How can a small protein cover a surface that mixes oily side chains, exposed backbone and charged groups, when every polar atom it buries must give up water? The surface here belongs to bacterial adenylate kinase, and the binder is a 66-residue minibinder.

Target sequence: MNIILLGAPGSGKGTQAAFLIEQHGLTHLSTGDMLRAEIAADSDLGRQAKSIMESGALVSDDIVIAMIAARLSEKGALFDGFPRTIAQAEALDKLLAGRGSQIDRVIELQVDNEEIVKRMLARGRSDDNEETIRNRLAVFEAQTKPLIAYYETQGKLRSIDGSGELDAIRARIEAALA

Starting binder: EDEEEYEEVIKYGKEYLKSKGRPEVLKLLEKDKPIYDSRPYPEDKNIIIITVFLPEGTLIFRVPKQ

The predicted pose of the binder on its target:
Amino acid sequence: MNIILLGAPGSGKGTQAAFLIEQHGLTHLSTGDMLRAEIAADSDLGRQAKSIMESGALVSDDIVIAMIAARLSEKGALFDGFPRTIAQAEALDKLLAGRGSQIDRVIELQVDNEEIVKRMLARGRSDDNEETIRNRLAVFEAQTKPLIAYYETQGKLRSIDGSGELDAIRARIEAALA
Amino acid sequence: EDEEEYEEVIKYGKEYLKSKGRPEVLKLLEKDKPIYDSRPYPEDKNIIIITVFLPEGTLIFRVPKQ
């Protein structure tokens, strides 16, 4: 079972990701973790990533897809932080289709922006102000809106109320996976 | 946890990109308040790998841990 988990900054996405990984035995696929692992292994991809870092160039989607391809297994995966664009989503779908698999569900964890602002302001960080928080939310929404539409047209999107108790949110996510 | 690090990350990213002669990427970094992720560098725990997610692609660079 392959799941994409989407959630704004401050939505509690990380907590719910940890539950899903443990409950379903999923491989957690995040770009940062994969990059770290390739570098630690001194793999061909790890050496390519180091070269890109040294040049200041942008990492292509092909490199991220290759890291994902190396980690796919029968266990299924939770995709966290990738895809973030239509191009990335199309490349991921192509990779999975070539292996006889697909994204099964895209979970959108919805929390009211006003609640996120309250949560993030309550943290008390010195540079957390309402304007900065709202700008980050606006950037997230603008980036994810096309991605949500992409998977919605495939019938894979499940929008989940991310408010309330952690156990209740978990139950709603599990019901959406059925 | 990310906002104080965010200002430091952006400052370091700008200096890094200037040193690499990447004014086109530097301009992209200054344009928006990008989403980023950080991970320990596996070869040196005093270094952090920063991954910045831009609409144009993914920027990766290393930052010394303060």

All structures and changes in binding described here are predicted, not measured. Each design mutates the incumbent, the best binder so far.

## Design 1: R39M

Problem: In the binder's first strand, R39 hydrogen-bonds to target S30, touches G32 and forms a salt bridge with D33. Could R39M boost affinity?

Solution: No, predicted binding stays level, and the start remains the incumbent. Methionine rests against target G32 and R36, perhaps offsetting the lost polar contacts.

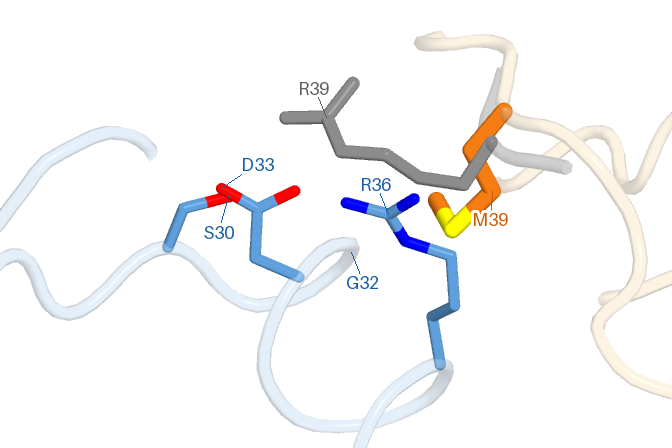
R39M near S30, G32, D33 and R36, with the old side chain gray, the new one orange and target residues blue. Here and below, any dashes link polar atoms that lie close in one sampled model; a bond that most other predictions lack is treated as absent in the text.

## Design 2: E5S

Problem: Binder loop residue E5 grazes target R125. Would E5S compromise the binder's hold?

Solution: Unlikely; the hold is predicted to tighten, and E5S is kept. Serine hydrogen-bonds to target D127, which probably prefers a hydroxyl neighbor to another acid.

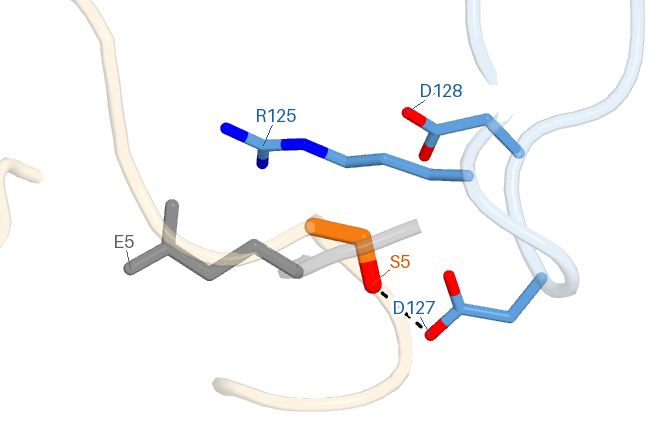
E5S near target R125, D127 and D128, with the old binder overlaid on the new pose.

## Design 3: D37F

Problem: D37, in the binder's first strand, forms a salt bridge with target R36. Does D37F leave binding unchanged?

Solution: No, predicted binding falls sharply. The complex cannot be modelled reliably, so new contacts are unknown, but replacing arginine's charge partner with a bulky ring is plausibly costly.

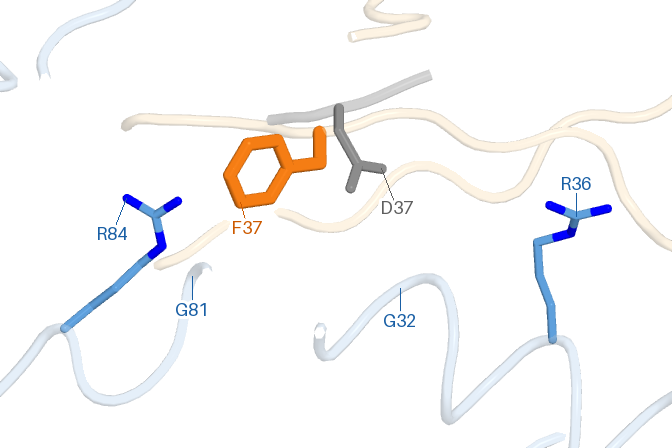
D37F with target G32, R36, G81 and R84.

## Design 4: I60L

Problem: In the incumbent's third strand, I60 touches target M53. Tell me whether I60L affects binding.

Solution: It seems to: predicted binding improves, and I60L is kept. Leucine reaches target L35, M53 and V59, suggesting that branching farther from the backbone better fits this hydrophobic patch.

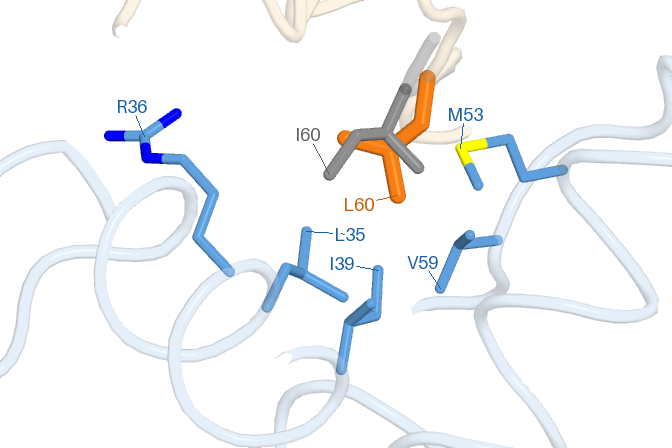
I60L among target L35, R36, I39, M53 and V59.

## Design 5: E7R

Problem: E7, in the binder's first helix, lies against the similarly charged target D127. Does the E7R variant bind less well than the incumbent?

Solution: Yes, it is predicted to. Arginine only brushes target R125, the binder shifts, and its helix loses hydrogen bonds to the backbone of target M53 and E54. These losses may outweigh any relief from repulsion.

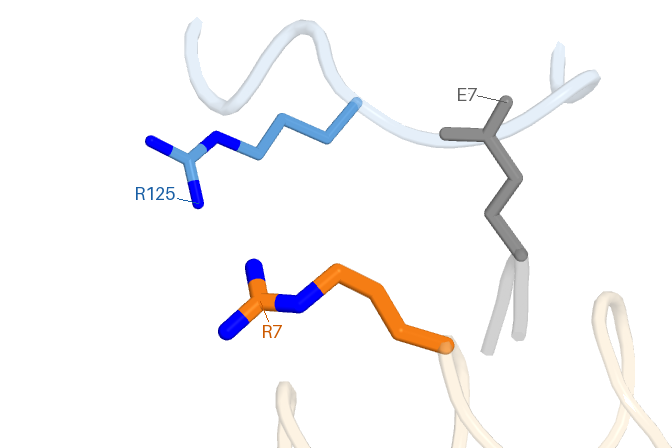
E7R near target R125, with the old binder overlaid on the new pose.

## Design 6: R22H

Problem: Binder loop residue R22 hydrogen-bonds to both backbone and side chain of target S55 and lies against G56 and A57. Could R22H boost affinity?

Solution: No, it is expected to reduce binding. Histidine keeps these contacts except the bond to the S55 side chain, possibly because its reach is shorter.

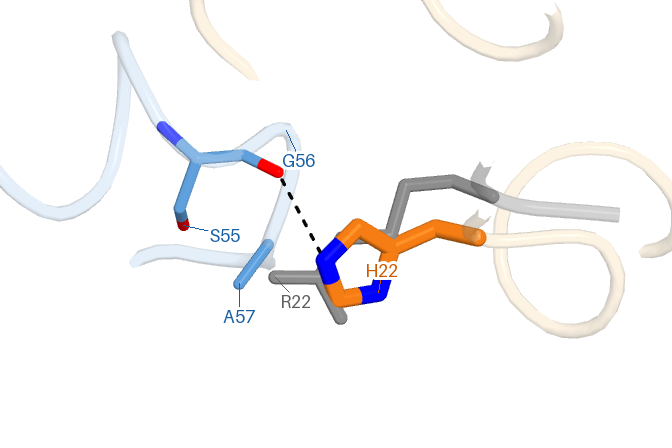
R22H beside target S55, G56 and A57.

## Design 7: E7R+K20H

Problem: In the binder's first helix, E7 touches target D127, while K20 lies along target E54, S55 and G56, bonding to the E54 backbone. Would E7R+K20H compromise the hold?

Solution: Yes, the modelled hold loosens. R7 approaches the positive target R125, H20 has no lasting contact, and the binder shifts. Repulsion and lost anchoring may both contribute.

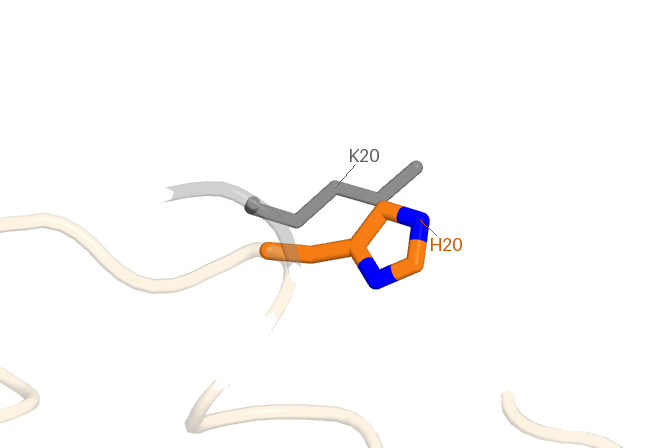
K20H, with the old binder overlaid on the new pose and no target residue close enough to draw.

## Design 8: L54V

Problem: L54, in the binder's second strand, rests on target L58. Does L54V leave binding unchanged?

Solution: No, computed binding drops steeply. Valine still touches L58, but binder D37 and T51 lose their polar contacts with target R36. The shorter side chain may change how the sheet sits.

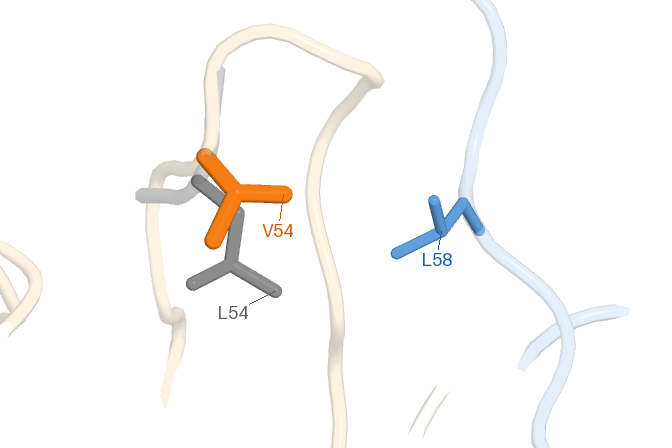
L54V against target L58.

## Design 9: E4F

Problem: Binder loop residue E4 hydrogen-bonds through its backbone to target R125. Tell me whether E4F affects binding.

Solution: It seems to: modelled binding improves, and E4F is carried forward. Phenylalanine makes the same backbone bond, so the contacts do not explain the gain.

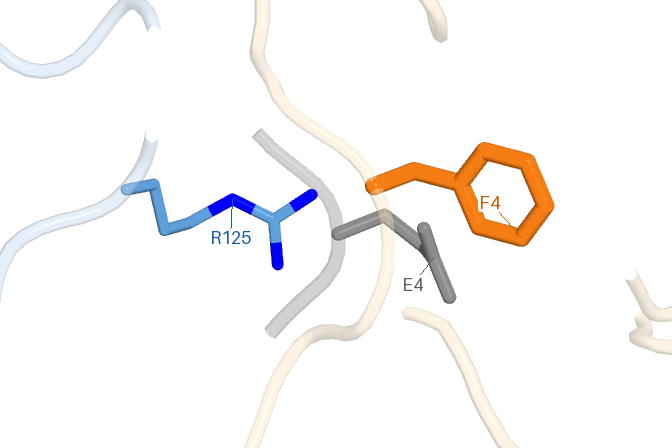
E4F beside target R125.

## Design 10: E3I

Problem: In the same binder loop, the backbone of E3 bonds to target R125. Does the E3I variant bind less well than the incumbent?

Solution: Yes, predicted binding is weaker. Isoleucine scarcely meets R125, and binder E43 loses its salt bridge with target K50. Which change matters is unclear.

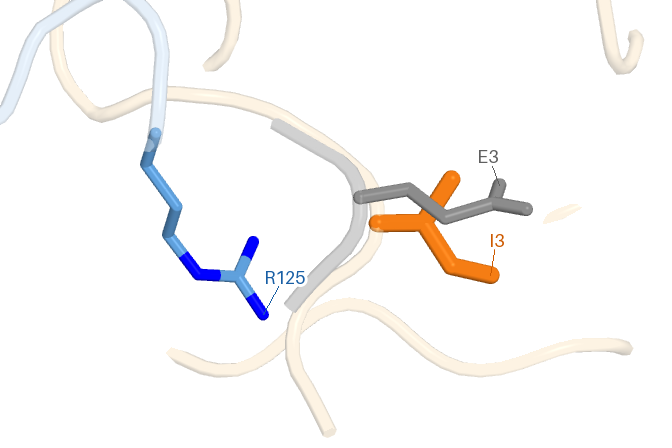
E3I near target R125.

## Design 11: L17F

Problem: L17, in the binder's first helix, sits against target G56. Could L17F boost affinity?

Solution: No, computed affinity falls. Phenylalanine still meets G56, but binder V25 and L54 lose contact with target L58, suggesting that the larger ring disturbs nearby packing.

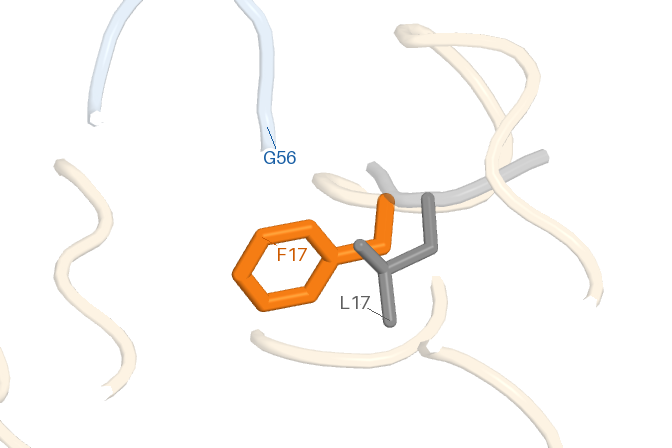
L17F against target G56.

## Design 12: E3W

Problem: The incumbent retains E3 and its backbone bond to target R125. Would E3W compromise the hold?

Solution: Unlikely; the predicted hold is about the same, and E3 stays. Tryptophan, like isoleucine, only skims R125, so losing that bond does not by itself explain the E3I result.

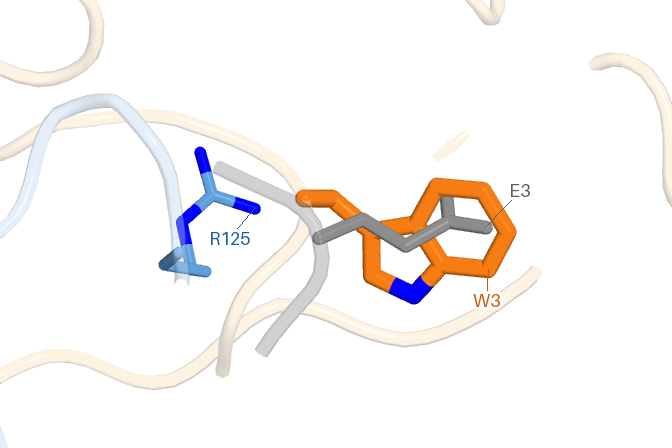
E3W near target R125.

## Design 13: D32N+I35D

Problem: In a binder loop, D32 has no stable target contact, while I35 touches target R84 and F140. Does D32N+I35D leave binding unchanged?

Solution: No, predicted binding goes up, and both mutations are kept. N32 grazes target Q143, while D35 forms salt bridges with target R84 and R136. Charge pairing is a plausible reason, though neither mutation is tested alone.

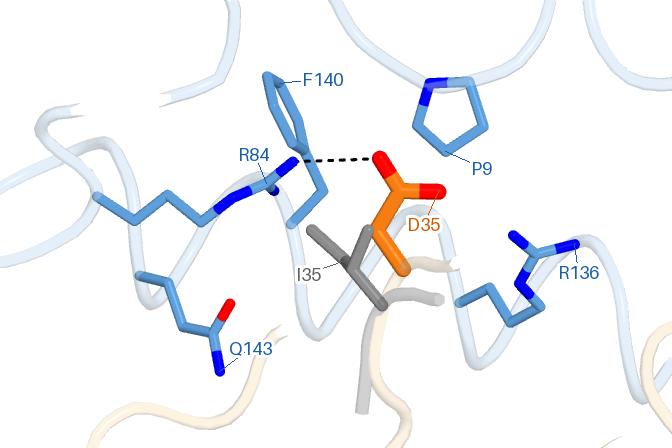
I35D among target P9, R84, R136, F140 and Q143.

## Design 14: P55Q+R62H

Problem: Binder loop residue P55 brushes target T85 and Q143; R62, in the third strand, touches target M53 and pairs with E54. Tell me whether P55Q+R62H affects binding.

Solution: It seems to: computed binding weakens. Q55 remains marginal, and H62 keeps the M53 contact without the salt bridge. That loss, or the loss of proline's rigidity, could be responsible.

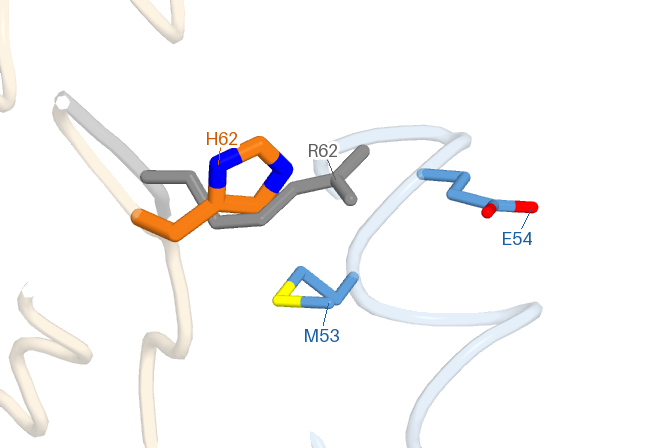
R62H beside target M53 and E54.

## Design 15: E3W

Problem: With N32 and D35 in the binder, its E3 backbone still bonds to target R125. Does the E3W variant now bind less well than the incumbent?

Solution: No, it is predicted to bind about as well, and the incumbent stands. Tryptophan again makes little contact with R125, suggesting that this bond is dispensable.

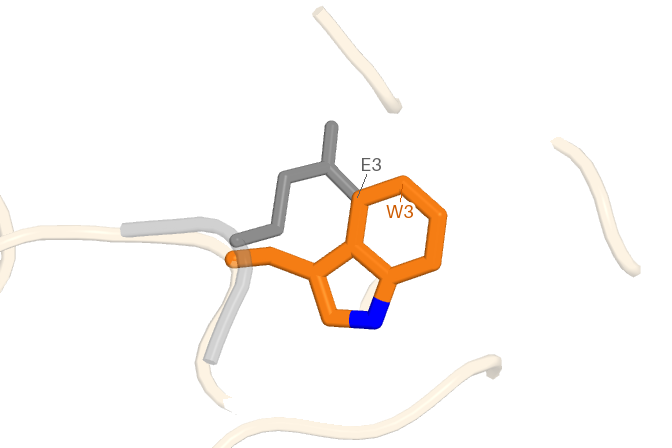
E3W, with no target residue close enough to draw.

## Design 16: R22S+D35I

Problem: In the binder's loops, R22 bonds to target S55 and touches G56 and A57, while D35 pairs with target R84 and R136. Could R22S+D35I boost affinity?

Solution: No, it is expected to reduce binding. S22 bonds to the backbone of S55 and G56 but misses A57 and the S55 side chain. I35 touches R84 without either salt bridge. Either mutation could account for the decline.

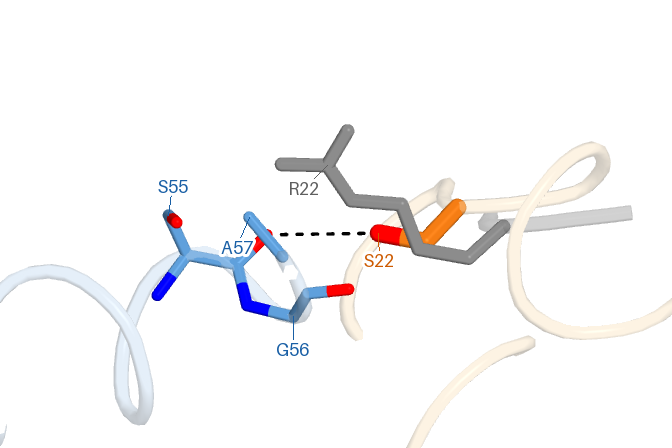
R22S beside target S55, G56 and A57.

## Design 17: F53Q

Problem: F53, in the binder's second strand, lies against target T31 and R84. Would F53Q compromise the hold?

Solution: Yes, the predicted hold weakens. Glutamine keeps both contacts and adds a hydrogen bond to R84, but binder D35 loses its salt bridge with target R136. The new bond probably cannot replace the ring's packing.

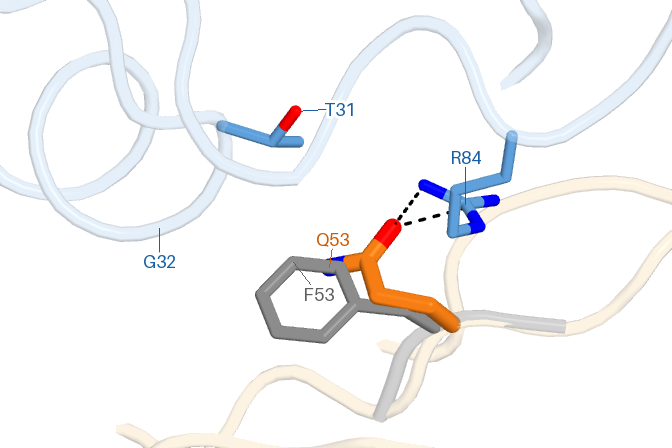
F53Q near target T31, G32 and R84.

## What this target wants

The best binder is design 13, carrying E4F+E5S+D32N+I35D+I60L. It is predicted to bind far better than the start, with a confidently modelled interface.

Final binder: EDEFSYEEVIKYGKEYLKSKGRPEVLKLLEKNKPDYDSRPYPEDKNIIIITVFLPEGTLLFRVPKQ

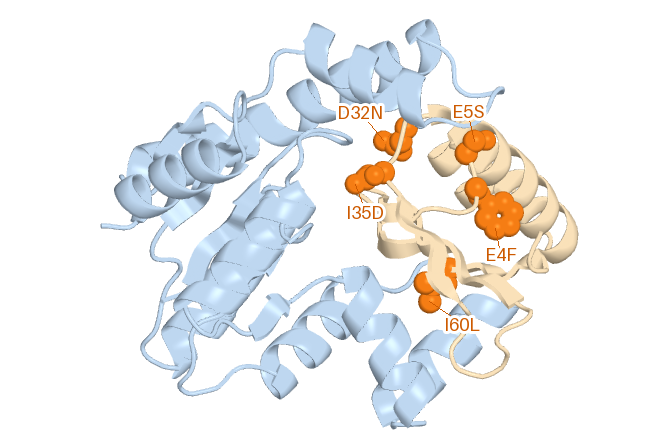
The final complex, with the target pale blue, the binder pale orange and side chains that differ from the start as orange spheres.

The predictions favor closely fitted hydrophobic side chains: binder L60 against target L35, M53 and V59, binder L54 against target L58, binder L17 against target G56, and binder F53 against target T31 and R84. Binder T58, never varied, pairs its backbone with that of target V59.

Around these, they favor complementary polar groups: aspartate at binder position 37 for target R36, serine at 5 for target D127, and arginine at 22 for target S55. Support for binder D35, K20 and R62 is less direct, coming from contacts and paired mutations. Phenylalanine at 4 is favored for no evident reason.

The predictions disfavor phenylalanine at binder position 37 and valine at 54 most strongly. They also argue against isoleucine at 3, arginine at 7, phenylalanine at 17, histidine at 22 and glutamine at 53. Even a mutation that keeps its own contacts can cost others across the interface.